The starting design is an antibody Fv modeled against the N-terminal domain of an archaeal TrmB transcription regulator. It lies across the target's strands and an adjoining helix. Because the structures are computed rather than measured, every effect on binding is a prediction.

Target: MIINFACTNVELEEIVRCGFGLKKTEYAVLMFLLEKNKNMRIVEISTAMKKERTTIQKVIKSLVGKELVKRGQVNLKTGGYVFVYAPIDKSILKKKTLGIIEEWVKSAEKAINSW

Starting design: VH: QVQLQESGAELVRPGASVKLSCKASGYVDGKGTDNWVKQRPGQGLEWIGNILPSDGRTNYNQKFKDKATLTVDKSSNTAYIQLSSPTSEDSAVYYCTRLENARFYWGQGTTLTVSA VL: DIQLTQSPALMSASPGEKVTMTCSASSSVDEVYWYQQKPRSSPKPWIYLTDNLASGVPARFSGSGSGTSYSLTISSMEAEDAATYYCQQNGQSSVTFGGGTKLELK

Predicted structure:
């Protein structure tokens, strides 16, 4: 994550994308899921965001792998199950984001102090 | 986060039914999938089947349909595999692995030896 | 019933070489998992959801692919990377493992 000391205006998108290594589309899907705050199937996300299903699948797999989105299951009456997706709790996301900033500050202090 | 503890190594005589266990701990929501995998010495990984703890449904590899019976005890978060009429062909390491939140968590493996 | 074919079955690489092995599915799958196994050891989760490294896996490893074609790549071979690698698919009613790729140090 990079913080520009010459600029006092730090946008939330820049912090979150840099902190978690998110592409612009990944950030957009995460914010959409946080707003909806419910379990959703890939097809529902694709339809609501007007993006191709394969694009949403790829983004969702990345977000699940980064532990920002959880994958659950819903059993079908006909047998088997389908996957559903929801964001992690917003308070947990805030704590994770602040934790990344704190670790960066500690690393910066060590580097400066050993100058 | 999910930890799986398998039962200890077993030595059985041919024909003596055996039941192996896999206890899950840590966060477990009962909606994952418990899988069983066989590996003979020097061989690859063979999927035996799985069980959905939420409603007890099973899916079996056809090769193991008449050999293995999968059950689960939701109250203790423990999955079981019972092997009927074991032969030397059943001597292997048996792994349990649980799919939860898009990750597979693995037990340490249970060695089953079927004496001639 | 989806079958996974891993290629090559056996390969060798010198330290520093780029290594790529493949996992082909008989029909389209959503994701693949990879495992590393060394002799007399249990399989270790290595890559999950096609391209996410499991905890402790060195950054020189990567996964990629979609549909029926997936790969595991090592950007620069290290001696400790010598092992057998398995791919796995997870369907809604079945799980399939590939036959493995044995990677040896040359």
């Amino acid at each position: 994550m990079i913080i520009n000391f010459a600029c006092t205006n730090v946008e939330l998108e820049e912090i979150v994308r840099c902190g978690f290594g998110l592409k612009k589309t990944e950030y957009a899907v995460l914010m959409f899921l946080l707003e909806k705050n419910k379990n959703m199937r890939i097809v529902e996300i694709s339809t609501a965001m007007k993006k191709e299903r394969t694009t949403i699948q790829k983004v969702i797999k990345s977000l699940v792998g980064k532990e920002l989105v959880k994958r659950g299951q819903v059993n079908l009456k006909t047998g088997g199950y389908v996957f559903v997706y929801a964001p992690i709790d917003k308070s947990i996301l805030k704590k994770k984001t602040l934790g990344i900033i704190e670790e960066w500050v500690k690393s910066a202090e060590k580097a400066i102090n050993s100058w | 986060q999910v930890q799986l503890q398998e039962s200890g190594a077993e030595l059985v005589r041919p024909g003596a039914s055996v039941k192996l266990s896999c206890k899950a701990s840590g966060y477990v929501d009962g909606k994952g999938t418990d899988n069983w995998v066989k590996q003979r010495p020097g061989q690859g990984l063979e999927w035996i089947g799985n069980i959905l703890p939420s409603d007890g449904r099973t899916n079996y590899n056809q090769k193991f349909k008449d050999k293995a019976t999968l059950t689960v005890d939701k109250s203790s978060n423990t999955a079981y595999i019972q092997l009927s009429s074991p032969t030397s062909e059943d001597s292997a390491v048996y792994y349990c692995t649980r799919l939860e939140n898009a990750r597979f968590y693995w037990g340490q493996g249970t060695t089953l030896t079927v004496s001639a | 019933d989806i079958q996974l074919t891993q290629s090559p079955a056996l390969m060798s690489a010198s330290p520093g070489e780029k290594v790529t092995m493949t996992c082909s599915a008989s029909s389209s799958v959503d994701e693949v998992y990879w495992y590393q196994q060394k002799p007399r050891s249990s399989p270790k989760p290595w890559i999950y959801l096609t391209d996410n490294l499991a905890s402790g896996v060195p950054a020189r490893f990567s996964g990629s692919g979609s549909g029926t074609s997936y790969s595991l790549t090592i950007s620069s071979m290290e001696a400790e990377d010598a092992a057998t690698y398995y791919c796995q698919q997870n369907g809604q009613s079945s799980v399939t493992f590939g036959g493995g790729t044995k990677l040896e140090l040359k």

Numbering is sequential along each chain, and residues without a chain label belong to the target. Heavy-chain CDR-H2 meets N75, L76 and Y81, while CDR-H3 lies against K70 and R71 and forms a salt bridge with E67. The light chain covers helix residues K61, V64 and G65, and light-chain E31 pairs with R71. This design is the first running best.

The predicted outcome of heavy-chain N101M with light-chain D30E is a large loss of binding. Heavy-chain N101 originally packs against K70 and hydrogen-bonds to the R71 backbone, which methionine's side chain cannot do, while light-chain D30 bonds to K61 through its backbone. The variant cannot be placed reliably, so the cause remains uncertain.

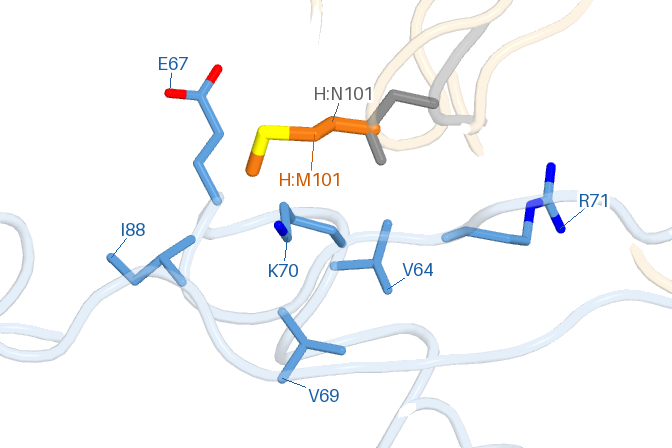
Heavy-chain N101M near V69, K70 and R71, with the old side chain in gray, the new in orange and target residues in blue. Throughout, dashed lines are the polar contacts of just the one model drawn; some don't hold up in repeat predictions, and the text doesn't count them.

Light-chain Y33L/L49F is computed to be strongly unfavorable. Beforehand, light-chain Y33 grazes R71 and light-chain L49 rests against V64. Phenylalanine may be too bulky beside the helix, but no dependable pose emerges to test that idea.

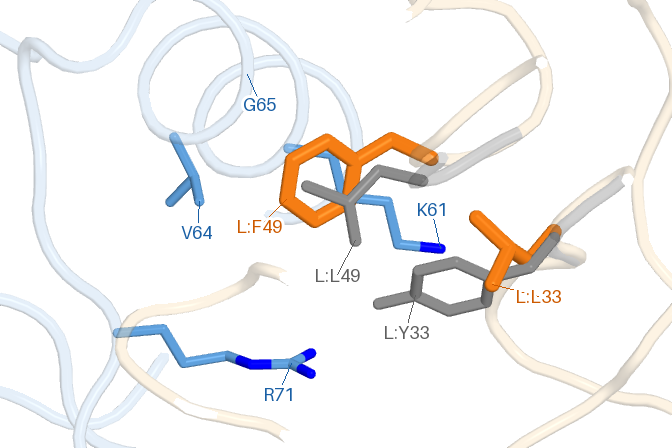
Light-chain Y33L/L49F, overlaid on the earlier pose, with K61, V64, G65 and R71.

Compared with the running best, the binder carrying heavy-chain K31F/T33S shows a large predicted gain in affinity. Both CDR-H1 positions previously only brush the target. Now heavy-chain F31 packs on G72 and pairs backbone to backbone with Q73, and heavy-chain S33 hydrogen-bonds to Q73. Heavy-chain N50 also gains a bond to N75, and heavy-chain L52 settles against Q73 and V74. The smaller serine and the loss of a positive charge may let the loops approach this lysine-rich target more closely. This variant becomes the running best.

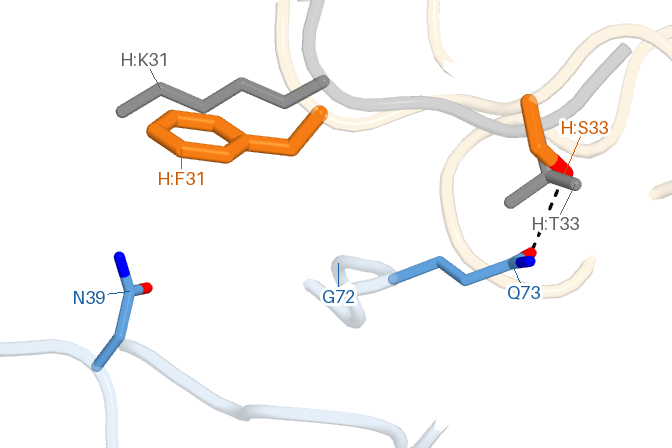
Heavy-chain K31F/T33S with G72 and Q73, the earlier binder overlaid on the new pose.

Bearing heavy-chain R103S and light-chain S93T, the binder is expected to bind less strongly. Heavy-chain R103 by now barely reaches E67, and serine makes no lasting contact. Light-chain T93 still packs on G80 but lacks serine's hydrogen bond to the Y81 backbone, perhaps because branching restricts its hydroxyl. Light-chain N90 also loses its packing on F83.

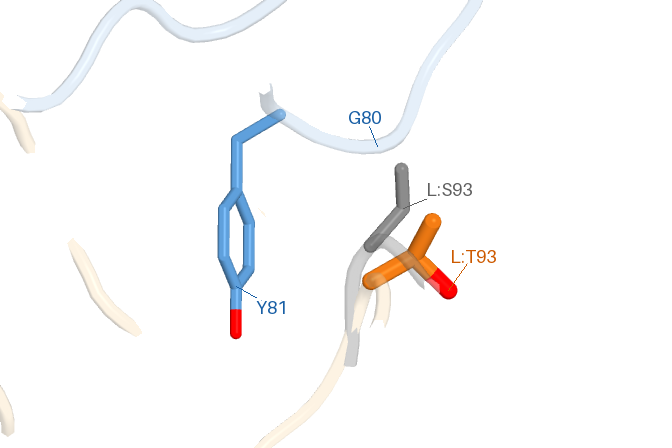
Light-chain S93T beside G80 and Y81.

Introduced into the running best, heavy-chain N50S/L52H is a predicted setback. Serine appears too short to keep asparagine's bond to N75. Histidine bonds to the Q73 backbone but gives up leucine's packing along Q73, V74 and N75, and the CDR-H1 bonds to Q73 disappear. One new polar contact seems poor compensation for that close fit.

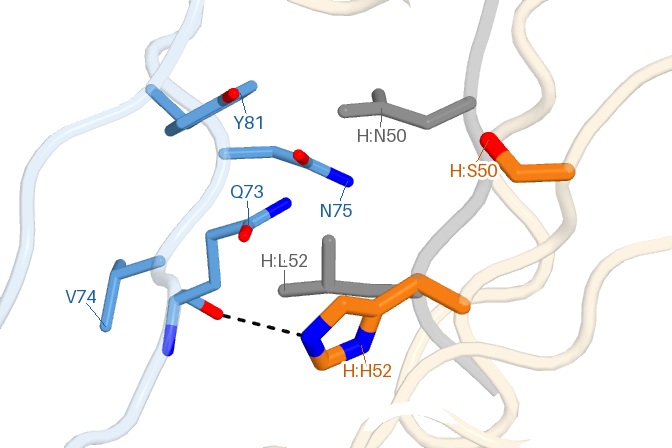
Heavy-chain N50S/L52H with Q73, V74, N75 and Y81.

The modeled complex suggests that heavy-chain L99R with light-chain G91V greatly loosens binding. Arginine bonds to Q73 in place of leucine's nonpolar packing on F83, while light-chain position 91 only skims Y81 before and after. The pose shifts, breaking the bonds from CDR-H1 to Q73 and from heavy-chain N50 to N75. A long, charged side chain probably suits this aromatic patch poorly.

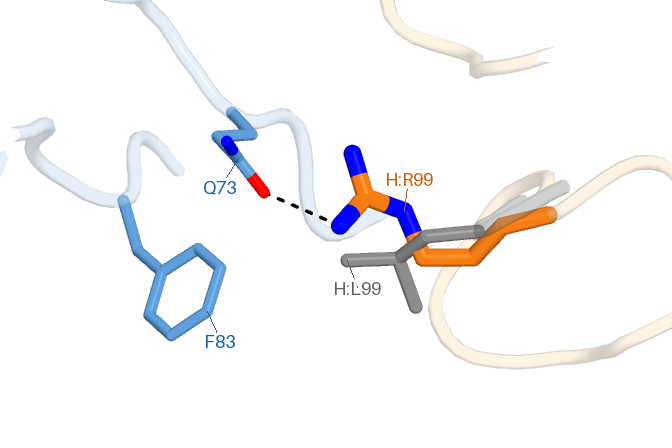
Heavy-chain L99R with Q73 and F83.

The computed result of heavy-chain N50A with light-chain D30Y is a large drop in binding. Alanine cannot hydrogen-bond to N75 through its side chain, and tyrosine removes the charge of light-chain D30, which in the running best pairs with R53 and lies against Q57. With no reliable pose, either loss could be responsible.

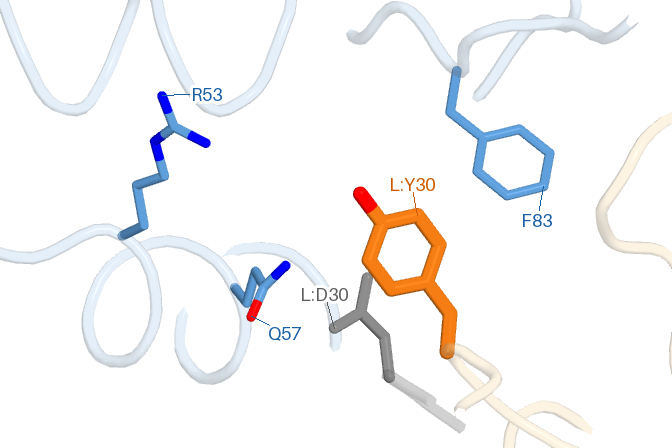
Light-chain D30Y with R53, Q57 and F83.

Heavy-chain T58K with light-chain E31A is predicted to be unfavorable. Heavy-chain position 58 stays marginal to N75. Light-chain A31 loses glutamate's hydrogen bond to Q57 and salt bridge with R71, and light-chain D30 lets go of R53. Weaker charge pairing is the likeliest explanation.

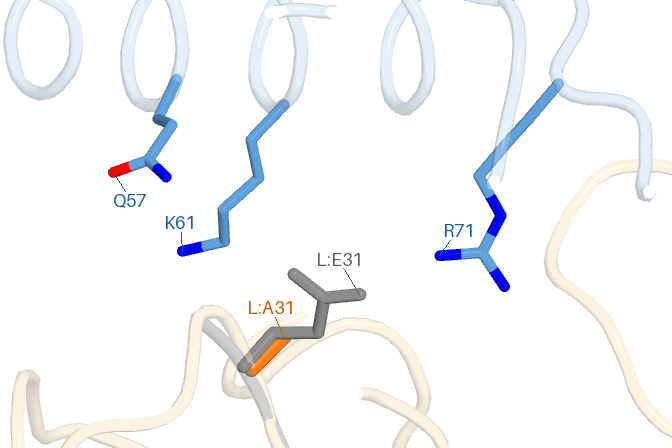
Light-chain E31A with Q57, K61 and R71.

Relative to the running best, heavy-chain F31A/N101P brings a large modeled loss of affinity. The replaced side chains pack on G72 and K70, respectively. Proline also constrains the backbone and may distort CDR-H3, although the variant's placement is too uncertain to show this.

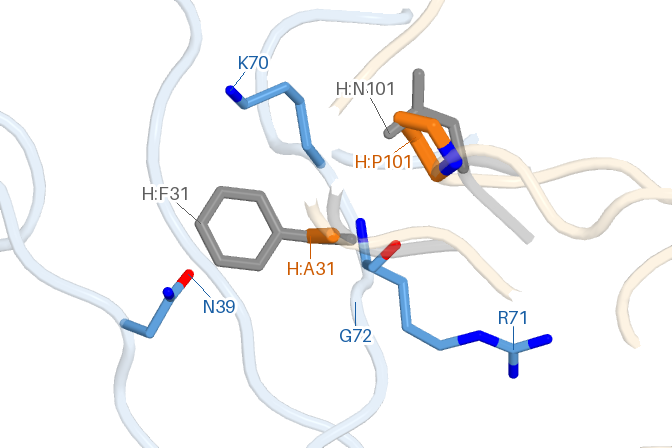
Heavy-chain F31A/N101P with K70, R71 and G72.

With heavy-chain L52V/A102Q, the binder is predicted to bind far less strongly. The shorter valine keeps Q73 but no longer covers V74 or N75. Glutamine retains alanine's packing on R71, bonds to it and reaches V64. However, heavy-chain L99 leaves F83 and heavy-chain N101 leaves K70, suggesting that the extra bulk displaces CDR-H3.

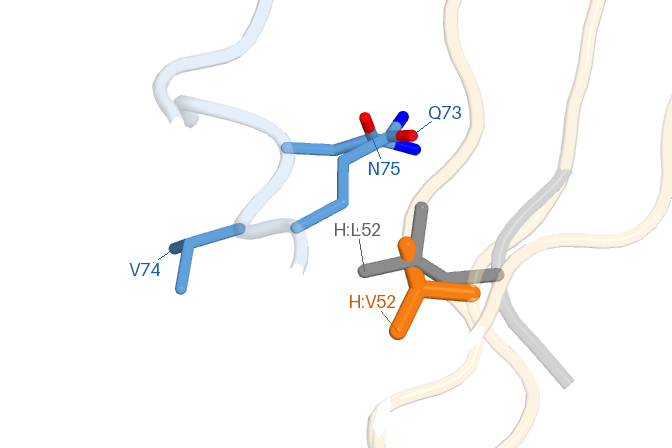
Heavy-chain L52V with Q73, V74 and N75.

Light-chain N90D/S93Y is a computed step backward for binding. Aspartate, like asparagine, contacts Y81 and F83, and it adds a salt bridge with R71. Yet light-chain E31 trades R71 for K61, so the acids may compete. Tyrosine packs on G79 and G80 but forfeits serine's bond to the Y81 backbone.

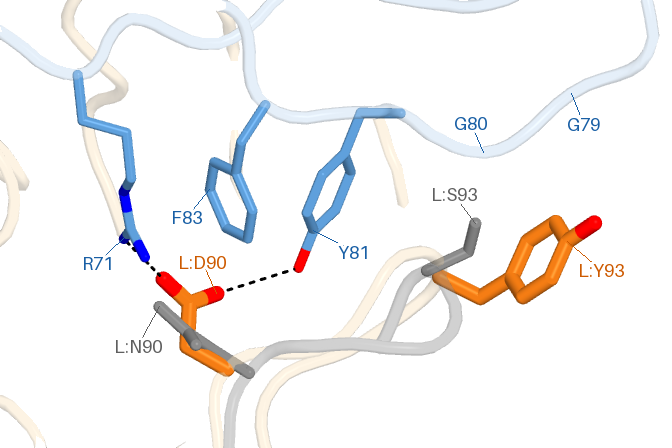
Light-chain N90D/S93Y with R71, G79, G80, Y81 and F83.

The model suggests that heavy-chain F31E with light-chain N90I tightens binding. Glutamate only grazes G72 and Q73, giving up phenylalanine's packing and backbone pairing. Isoleucine preserves the backbone bond to Y81 and presents a nonpolar side chain to F83, while heavy-chain N59 gains packing on Y81. A better hydrophobic match at F83 is plausible, but neither substitution is tested alone. This variant becomes the running best.

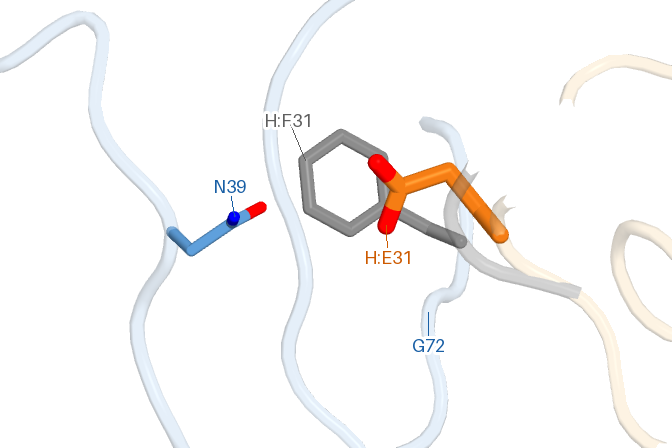
Heavy-chain F31E with N39 and G72.

The expected effect of heavy-chain E31F/R57K is weaker binding. Phenylalanine restores the contacts with G72 and Q73 that glutamate lacks. Lysine still packs on N75 but loses arginine's hydrogen bonds to that residue and its packing on K77. Light-chain S93 also loses its bond to Y81. Charge alone seems insufficient at heavy-chain position 57.

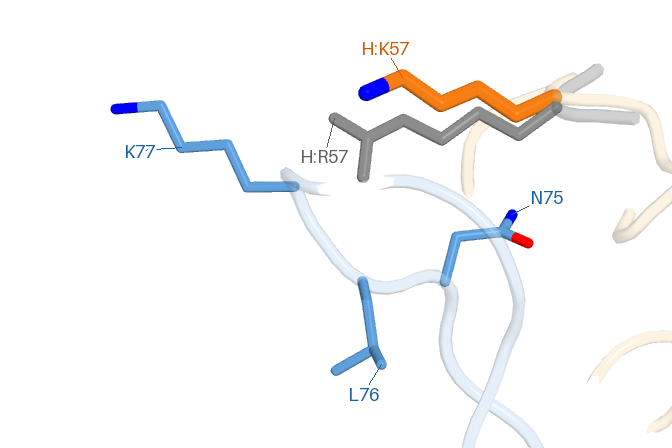
Heavy-chain R57K with N75, L76 and K77.

Heavy-chain E31F with light-chain N52Y has essentially no predicted effect. Phenylalanine regains the backbone pairing with Q73, tyrosine packs on G65 where asparagine scarcely reached, and light-chain D51 pairs with K61. These added contacts do not explain the flat result, and the running best is kept. Since heavy-chain E31F is tolerated here, heavy-chain R57K is the likelier cause of the preceding loss.

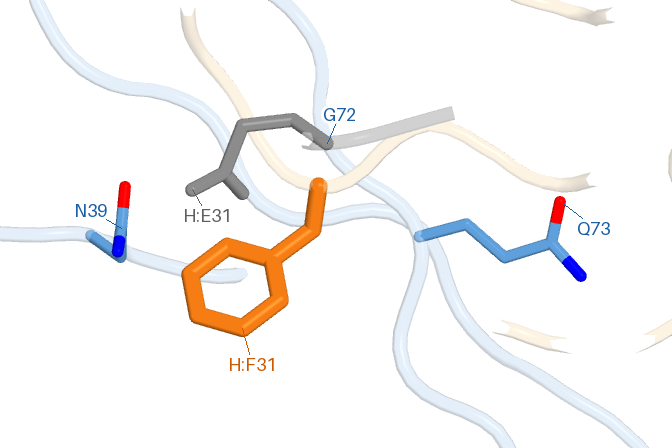
Heavy-chain E31F with G72 and Q73.

Against the running best, light-chain Q92R/S93Y shows a predicted loss of affinity. Glutamine makes no lasting contact, whereas arginine pairs with Y81 backbone to backbone, and light-chain G91 also bonds there. Tyrosine again packs on G79 and G80 at the cost of serine's bond to Y81, and light-chain I90 loses its own. CDR-L3 appears to adopt a less favorable alignment.

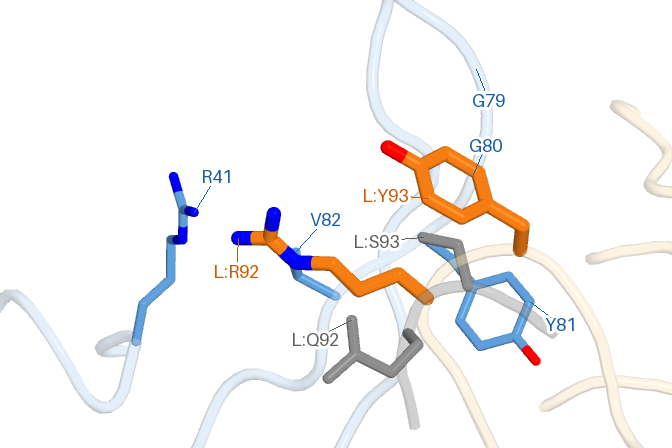
Light-chain Q92R/S93Y with G79, G80, Y81 and V82.

The best design overall carries heavy-chain K31E/T33S and light-chain N90I. It is predicted to bind far better than the starting design, with moderate confidence in the modeled interface.

Final design: VH: QVQLQESGAELVRPGASVKLSCKASGYVDGEGSDNWVKQRPGQGLEWIGNILPSDGRTNYNQKFKDKATLTVDKSSNTAYIQLSSPTSEDSAVYYCTRLENARFYWGQGTTLTVSA VL: DIQLTQSPALMSASPGEKVTMTCSASSSVDEVYWYQQKPRSSPKPWIYLTDNLASGVPARFSGSGSGTSYSLTISSMEAEDAATYYCQQIGQSSVTFGGGTKLELK

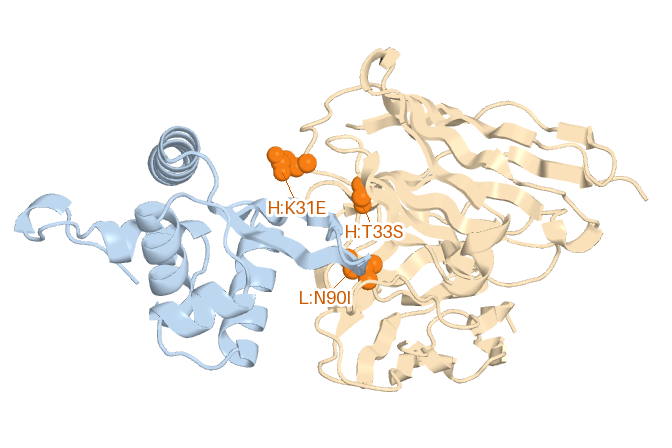
The final complex, with the target in pale blue, the binder in pale orange and side chains that differ from the start as orange spheres.

The predictions favor a close fit along the target's strands, although paired substitutions make each positional preference an inference. From Q73 to K77, they favor a small hydroxyl at heavy-chain 33, asparagine at 50, leucine at 52 and arginine at 57. F83 suits aliphatic partners at heavy-chain 99 and light-chain 90, and the Y81 backbone suits serine at light-chain 93. Near K70 and R71, heavy-chain N101 and a small residue at heavy-chain 102 are preferred. The acidic light-chain D30 and E31 face the helix and R71, with light-chain L49 against V64. Heavy-chain 31 accepts either glutamate or phenylalanine. The predictions argue against shortening the CDR-H2 contact residues, removing the CDR-L1 acids, placing charge against F83, or enlarging light-chain 93 and heavy-chain 102, even when doing so creates new contacts.